Mutations in a minibinder against SsrA-binding protein

The surface that the binder covers on SsrA-binding protein from Spirochaetales comprises a short helix bearing arginines and aromatic rings, the strands beside it, and part of the C-terminal helix and tail. The binder is a helical miniprotein of 94 residues.

Target sequence: MRSQEPIKIISQNRRAYFDYSVEENFECGIALQGSEVKSIKEGRVSFGDAFAEIKGQEVWLNNLHIAEYPHASMLNHDPDRPKKLLLHHQEIKRIERRVREKGYTLVPLRIYLKHGLVKLELGLCRGKKEYDKRADIKARDLDREVRREFRLKDW

Starting binder sequence: SQEVEDLRAMFRLIQIFNNGGRARERGRAYADDNLTLPQLRRVLRAAREDLRSGVIEQEFPDEEEREAFKALERYIIIFLRERIREREEEERRQ

This is the structural model for those sequences.
Amino acid sequence: MRSQEPIKIISQNRRAYFDYSVEENFECGIALQGSEVKSIKEGRVSFGDAFAEIKGQEVWLNNLHIAEYPHASMLNHDPDRPKKLLLHHQEIKRIERRVREKGYTLVPLRIYLKHGLVKLELGLCRGKKEYDKRADIKARDLDREVRREFRLKDW
Amino acid sequence: SQEVEDLRAMFRLIQIFNNGGRARERGRAYADDNLTLPQLRRVLRAAREDLRSGVIEQEFPDEEEREAFKALERYIIIFLRERIREREEEERRQ
Repeated sequence: MRSQEPIKIISQNRRAYFDYSVEENFECGIALQGSEVKSIKEGRVSFGDAFAEIKGQEVWLNNLHIAEYPHASMLNHDPDRPKKLLLHHQEIKRIERRVREKGYTLVPLRIYLKHGLVKLELGLCRGKKEYDKRADIKARDLDREVRREFRLKDW
Repeated sequence: SQEVEDLRAMFRLIQIFNNGGRARERGRAYADDNLTLPQLRRVLRAAREDLRSGVIEQEFPDEEEREAFKALERYIIIFLRERIREREEEERRQ
């Protein structure tokens, strides 16, 4: 039985689940400046086209936007700087072996607080082909059932 | 926490239904193997709140993509209601 730990979700990357097949995930720390932590705790973060890559024995997150903290007048941060992700060495080696296969991308899935520390869930993802995105076409083909249900009872 | 697990389950269903091919069968298998009846009810509430919250409108500026994602969540809601109803009937028979 696992002990319960207080976790607060800051942000979810819905775009990732729409654009990719998420195959595996990893909990990471992030090396952050104090102003960045403050902005994240206020929810002033966006995923955009963020992705991670392995550089040597390190994992770096690009294009994660953390807005400037308005009350940090002297020591604010560059919103779009690359950010180092903190993982165990063995996890980095596993990820490196997996991303050698063509078509894999590392995508941030969510940001949360765990015991007051900023954590990020990193996804090992494959891009979707055109026919895989036809799931929205199947949802449209079943749209008759959806419209009936939502017209009569909810929403 | 429980909220985190409920959200993970919701996104797993989104992924299953977005991936096509026998999505209802795969979704049912996932739900039967991983979710209790109380969890199904919580995941349903999470999906409804996600759809109502306005967050999807903010994350998907392209109208076609936005409506496609909303359709996935609506379909998951229908799936969950059906599965909850079936599980409640099964429990009454026992």

All structures and effects on binding described here are computed estimates, and none has been measured. Each candidate is made from the best design so far and compared with it, and its mutations, always in the binder, are carried forward only where stated.

The first candidate combines Val55Trp and Arg81Lys, and its predicted affinity is greatly reduced. Val55 originally rests against target Arg14, while Arg81 forms a salt bridge with target Asp154. The mutant cannot be placed reliably, so its contacts are unknown. Tryptophan may be too bulky beside the target arginine, although the shorter reach of lysine could also matter.

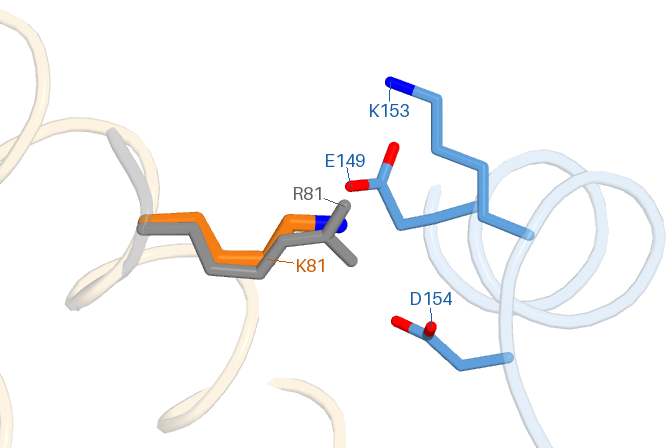
Arg81Lys is overlaid on the earlier pose, with the old side chain gray, the new one orange, and target Glu149, Lys153 and Asp154 blue. In every panel, a dashed line is a polar contact in that particular model; the text goes by what most predictions agree on, which may be fewer bonds.

With Asn19Ala, Leu35Met and Glu59Gln, the modelled interface is plausibly more stable. Gln59 gives up the glutamate's salt bridge to target Arg14, but still lies against that residue, hydrogen bonds to its backbone and now also bonds to the backbone of target Gln12. An amide can both donate and accept hydrogen bonds, which may suit this exposed main chain. Ala19 gains a backbone hydrogen bond to target Lys138, and position 35 has no lasting contact in either form. The contributions cannot be separated, and all three mutations are carried forward.

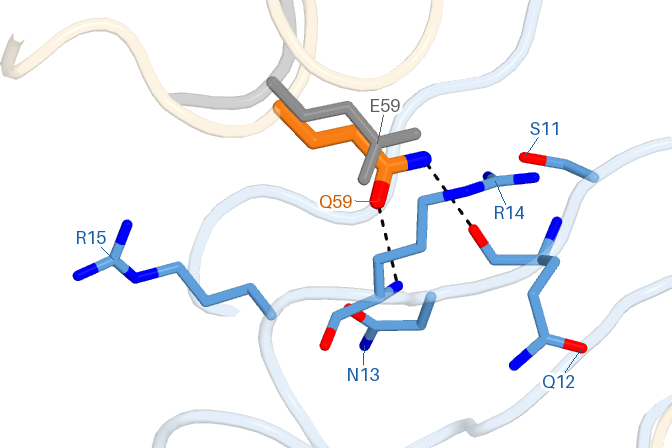
Glu59Gln is shown beside the target segment from Ser11 to Arg15.

The computed change in binding for Glu65Asp with Phe69Ala is a large decrease. Asp65 keeps the salt bridge to target Arg15 but no longer reaches target Phe18. Ala69 still touches that phenylalanine but loses the contact its ring made with target Arg14. Shortening both side chains probably leaves the target's short helix poorly covered.

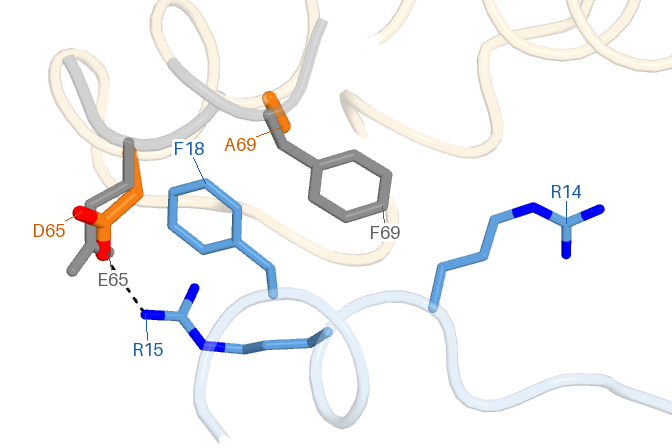
Glu65Asp and Phe69Ala are shown with target Arg14, Arg15 and Phe18.

After Leu7Met and Val55Glu, predicted affinity improves. Met7 retains the leucine's contact with target Ile9 and extends to target Gln12. Glu55 lies against target Arg14 as the valine did and adds a salt bridge, a plausible source of the gain. Elsewhere, binder Arg48 pairs with target Asp154, while the hydrogen bonds from binder Gln15 and Ala19 are lost. Both mutations enter the best design so far.

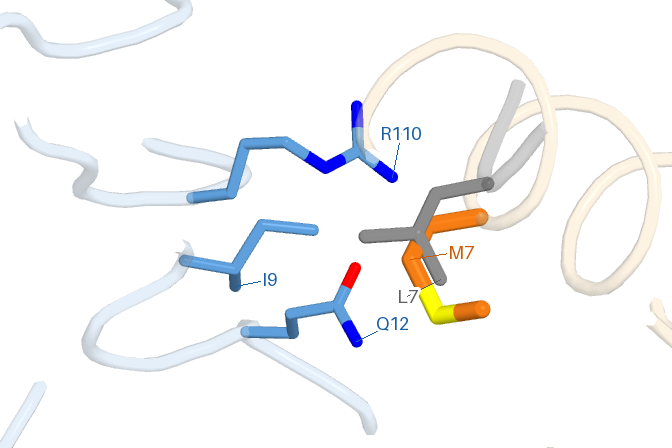
Leu7Met is shown with target Ile9, Gln12 and Arg110.

The interface after Glu3Ala and Gln15Glu is expected to be much less stable. Beforehand, Glu3 only grazes the target strand from Ile7 to Ile9, and Gln15 rests on target Tyr17 and Val22. No dependable binding geometry emerges for the mutant, and the earlier contacts do not explain so large a loss.

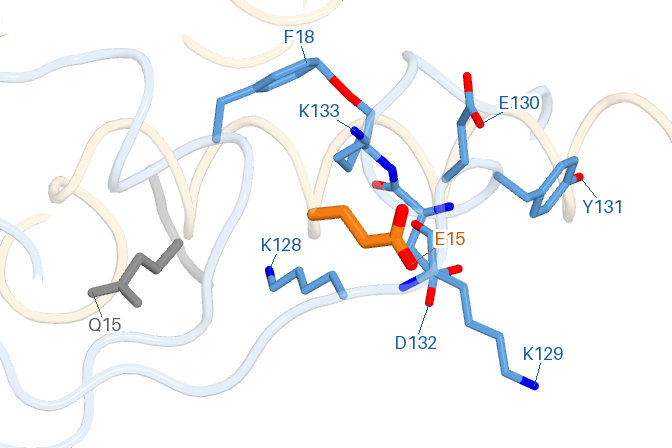
Gln15Glu is overlaid on the earlier pose, with target Phe18 and Lys128 to Lys133 drawn.

For Phe11Trp, Phe60Tyr and Phe69Trp together, the prediction is a sharp decrease in binding. All three phenylalanines touch target Arg14. Phe11 also meets target Gln12 and Tyr17, Phe60 meets target Arg15 and Phe18, and Phe69 shares that last contact. The mutant's placement is uncertain, perhaps because this closely fitted cluster cannot accommodate three larger side chains at once.

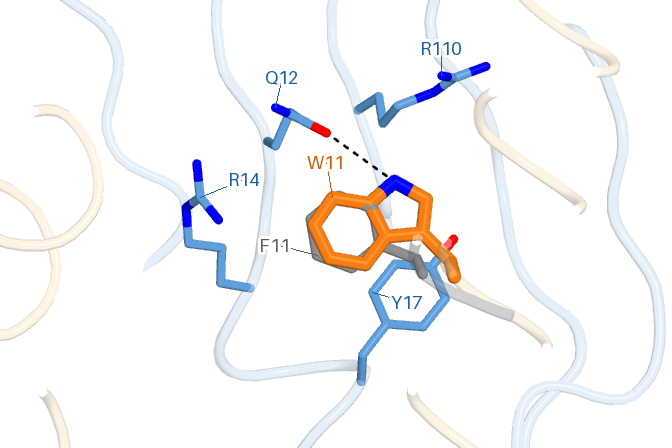
Phe11Trp is shown among target Gln12, Arg14, Tyr17 and Arg110.

Pairing Gln15Glu with Ile78Val leaves predicted affinity about unchanged. Glu15 trades packing against target Tyr17 and Val22 for hydrogen bonds to target Ser21 and the Val22 backbone. Val78 settles against target Val146, Glu149 and Phe150, where isoleucine made only glancing contact, but binder Arg48 and Leu51 lose their hold on the target's tail. Glutamate is thus tolerable at position 15 here, which suggests that the earlier loss involved Glu3Ala or that particular pairing.

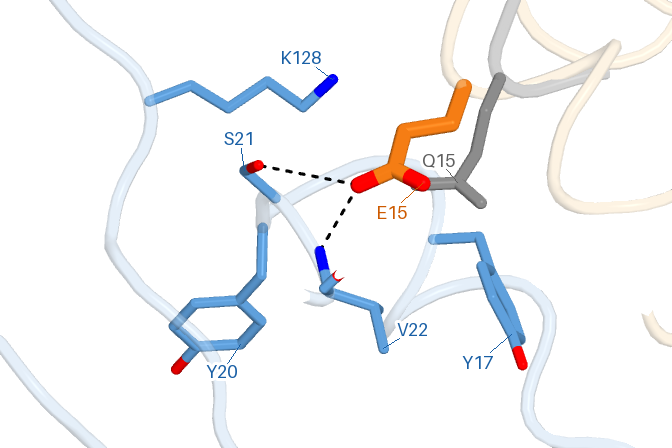
Gln15Glu is shown with target Tyr17, Tyr20, Ser21, Val22 and Lys128.

With Glu3Asp, Phe60Met and Ile77Lys, the modelled interface is far less stable. The mutations remove the ring that meets target Arg14, Arg15 and Phe18, put a charge where Ile77 touched target Trp155, and shorten the peripheral Glu3. Lost hydrophobic packing is a reasonable explanation, but the complex is too uncertain to show new contacts.

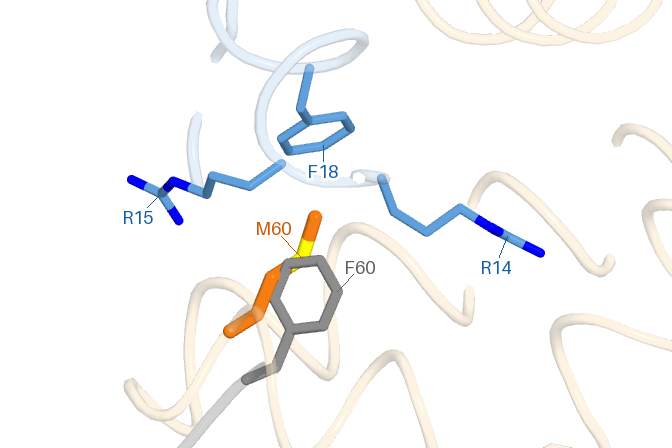
Phe60Met is shown against target Arg14, Arg15 and Phe18.

Binding after Glu3Arg, Phe11Trp and Phe60Leu is computed to fall steeply. Arg3 gains a salt bridge to target Glu5, and Trp11 keeps the phenylalanine's contacts while adding a hydrogen bond to target Gln12. Leu60, however, touches only target Arg15, having lost Arg14 and Phe18. The new polar contacts apparently cannot replace the broad face of the ring at position 60.

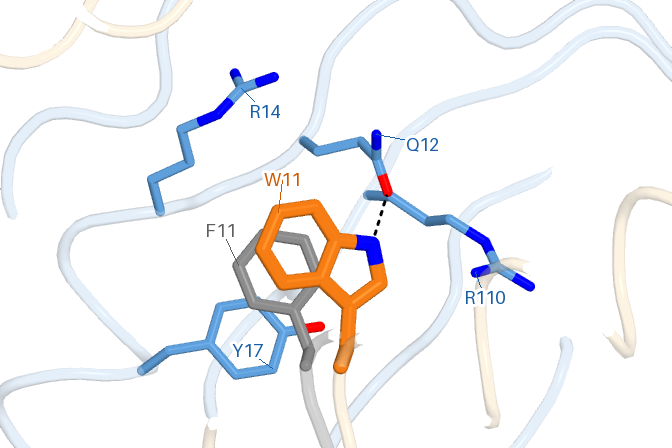
Phe11Trp is shown with target Gln12, Arg14, Tyr17 and Arg110 nearby.

The candidate carrying Ile56Trp, Gln59Ser and Arg81Thr has reduced predicted affinity. Trp56 lies more fully against target Arg14 than isoleucine did, but binder Glu55 stops packing there, and Ser59 lacks the glutamine's hydrogen bonds to the target backbone. Thr81 loses what is by now a faint contact with target Asp154. Serine is probably too short to do the work of Gln59, although that effect is not isolated.

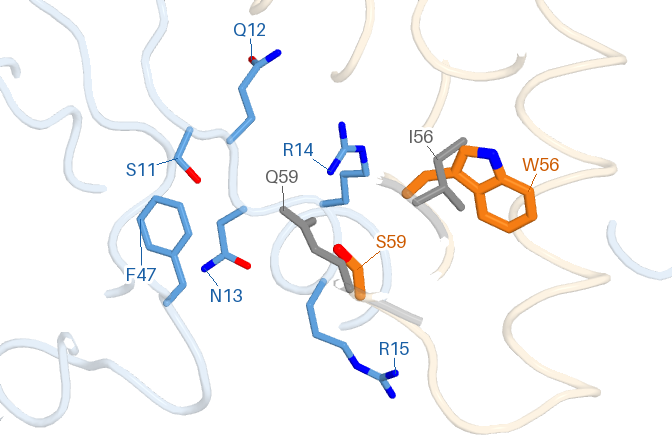
Gln59Ser and Ile56Trp are shown with target Ser11 to Arg15 and Phe47.

After Met7Leu and Tyr75Lys, the modelled interface is plausibly as stable as before. Leu7 now reaches both target Ile9 and Gln12, as methionine does. Whereas Tyr75 only brushed target Trp155, Lys75 lies along target Leu142 and Val146 and pairs with Asp143, although other contacts with the tail are lost. The tolerance of leucine hints that Glu55 supplied more of the earlier gain than Met7, unless Lys75 is masking a cost.

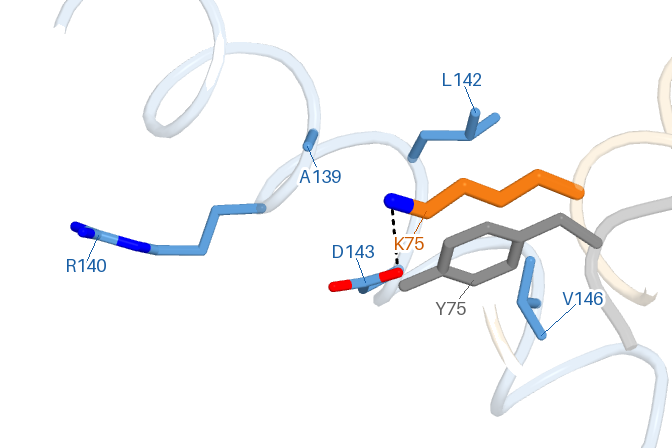
Tyr75Lys is shown beside target Leu142, Asp143 and Val146.

The predicted effect of Arg8Asn, Phe11Arg and Ile56Met is a large decrease in binding. Asn8 hydrogen bonds to target Arg110 but gives up the salt bridge to target Glu121. Arg11 takes over that bridge and forms new hydrogen bonds, yet it no longer packs against target Gln12 and Arg14, and it brings a positive charge near target Arg110. Met56 gains contact with target Arg14. Polar bonds again seem a poor exchange for aromatic packing.

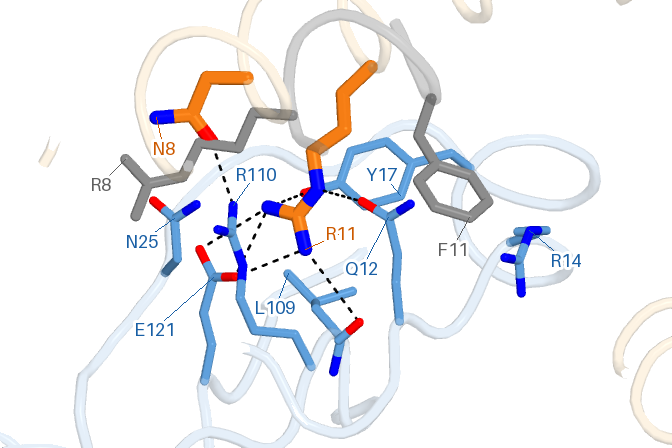
Phe11Arg and Arg8Asn are shown with target Gln12, Arg14, Tyr17, Arg110 and Glu121.

Affinity after Arg24Trp, Asp50Asn and Ala68Asp is expected to be lower. Trp24 loses the arginine's salt bridge to target Glu149 and finds no stable partner. Asn50 meets target Arg14 through packing and a neutral hydrogen bond in place of a salt bridge, and Asp68 sets a carboxylate against target Phe18, where alanine offered a methyl group. Any of these changes could contribute.

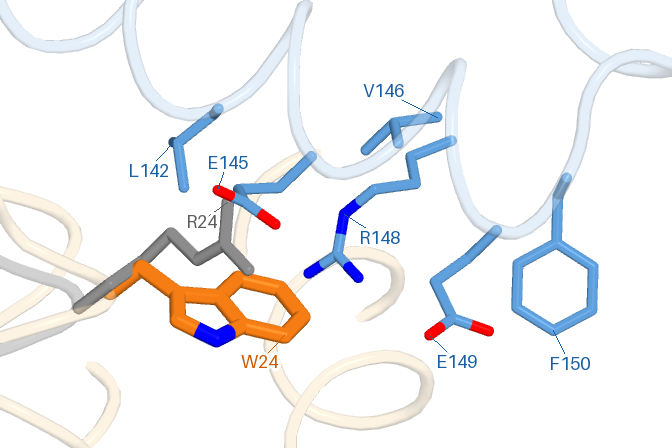
Arg24Trp is shown near target Glu145, Val146, Arg148 and Glu149.

With Phe60Ala and Glu82Met, the interface is predicted to be much less stable. Ala60 loses all of the ring's contacts with target Arg14, Arg15 and Phe18. Met82 reaches target Phe150, whereas the glutamate had no regular partner. The gap at position 60 is the likelier cause, consistent with the large losses in the candidates carrying tyrosine, methionine or leucine there.

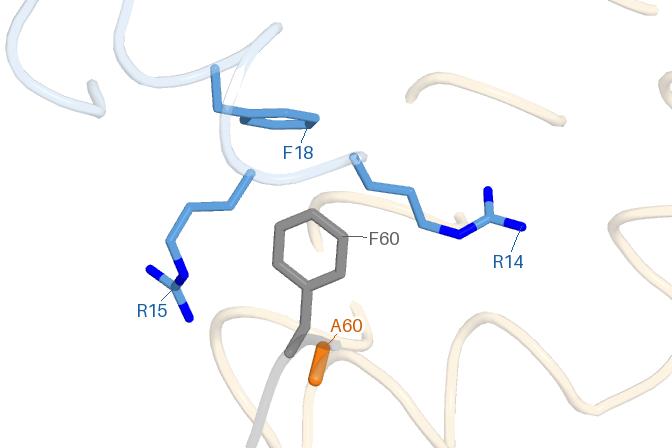
Phe60Ala is shown with target Arg14, Arg15 and Phe18.

Computed binding for Arg74Ile with Arg81Gln decreases greatly. Ile74 loses the arginine's contact with target Trp155, while Gln81 remains marginal, skimming target Phe150 and Asp154. The binder shifts as a whole, parting its Gln15 from target Tyr17 and its Arg48 from target Asp154. The arginines may help to orient it, but their modest contacts do not fully explain the loss.

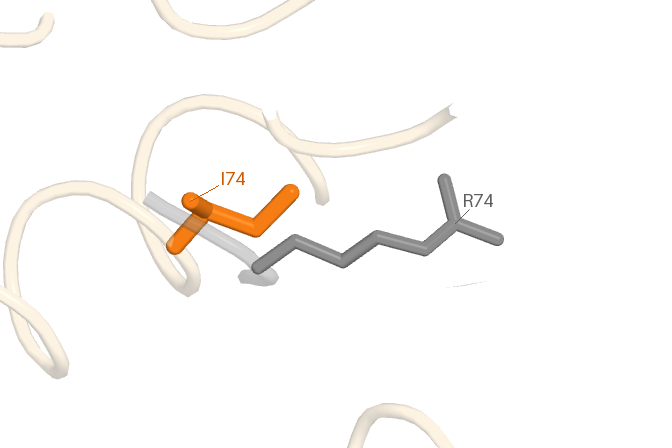
Arg74Ile is shown with the old binder overlaid on the new pose and no target residue near enough to draw.

After Phe17Met and Asp62Arg, predicted affinity is essentially unchanged. Either side chain at binder position 17 only grazes target Leu142, and loop position 62 makes no persistent contact with either charge. Both appear to be peripheral. Binder Arg48, Leu51 and Arg74 lose their contacts with the target's tail without evident cost.

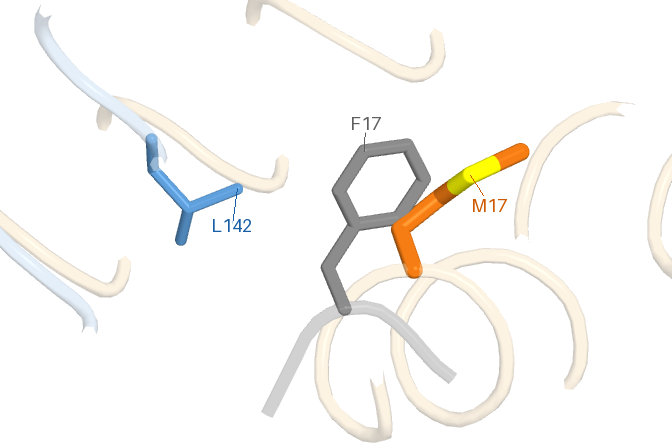
Phe17Met is shown beside target Leu142.

The modelled interface after Asp50Gln and Leu72Phe is far less stable. Asp50 had formed a salt bridge with target Arg14, and Leu72 had fitted against target Phe18. The mutant has no trustworthy placement, so the lost charge and crowding by the larger ring both remain possible causes.

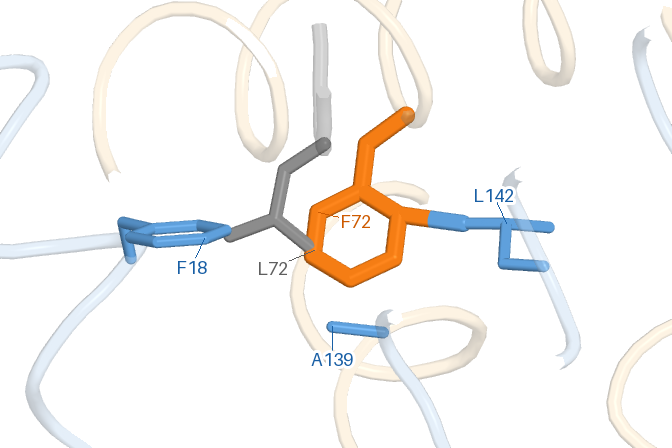
Leu72Phe is shown with target Phe18, Ala139 and Leu142.

For Ser1Phe, Val4Leu and Glu82Val, no appreciable change in binding is predicted. Phe1 touches target Ile7 as serine did, Leu4 turns slight contacts into packing against target Ile7, Ile9 and Tyr112, and Val82 newly meets target Phe150. This extra hydrophobic contact at the margins either adds little or is offset by contacts lost at target Tyr17, Asp154 and Trp155.

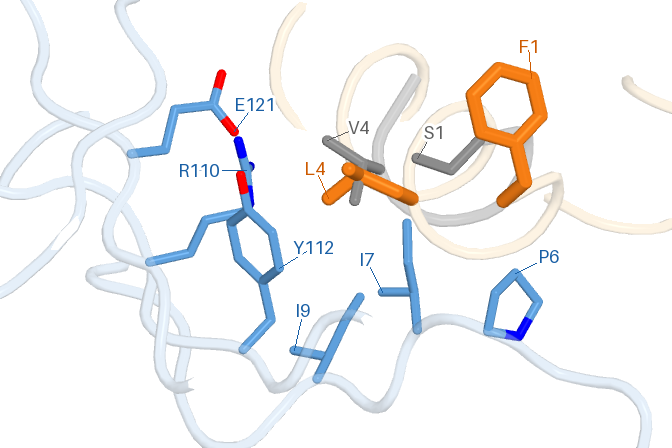
Val4Leu and Ser1Phe are shown with target Pro6, Ile7, Ile9 and Tyr112.

The best design overall carries Leu7Met, Asn19Ala, Leu35Met, Val55Glu and Glu59Gln. It is predicted to bind better than the starting design, and its interface is modelled with confidence.

Final binder sequence: SQEVEDMRAMFRLIQIFNAGGRARERGRAYADDNMTLPQLRRVLRAAREDLRSGEIEQQFPDEEEREAFKALERYIIIFLRERIREREEEERRQ

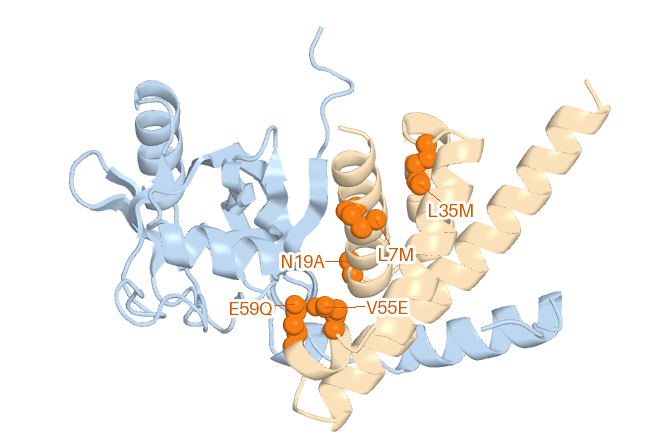
The whole final complex is shown with the target pale blue, the binder pale orange and the side chains that differ from the start as orange spheres.

The predictions favor a binder that closely encloses target Arg14 and Phe18. Phenylalanines at binder positions 11, 60 and 69 appear to carry this packing, with the strongest evidence at 60, and the nonpolar Ala68 and Leu72 complete it. Around this core, the favored arrangement has acidic Asp50 and Glu55 facing target Arg14, Glu65 facing target Arg15, and a glutamine at 59 long enough to hydrogen bond to the target backbone. Methionine or leucine serves at position 7.

Because the mutations come in groups, the cautions are inferences. The predictions disfavor shrinking or enlarging the core hydrophobic residues, introducing charge at binder positions 11 or 68, neutralizing Asp50, placing a bulky ring at 55, and replacing Arg74 and Arg81 together. Added contacts with the target's outer strand or C-terminal helix bring no clear predicted gain, and do not make up for lost packing around its short helix.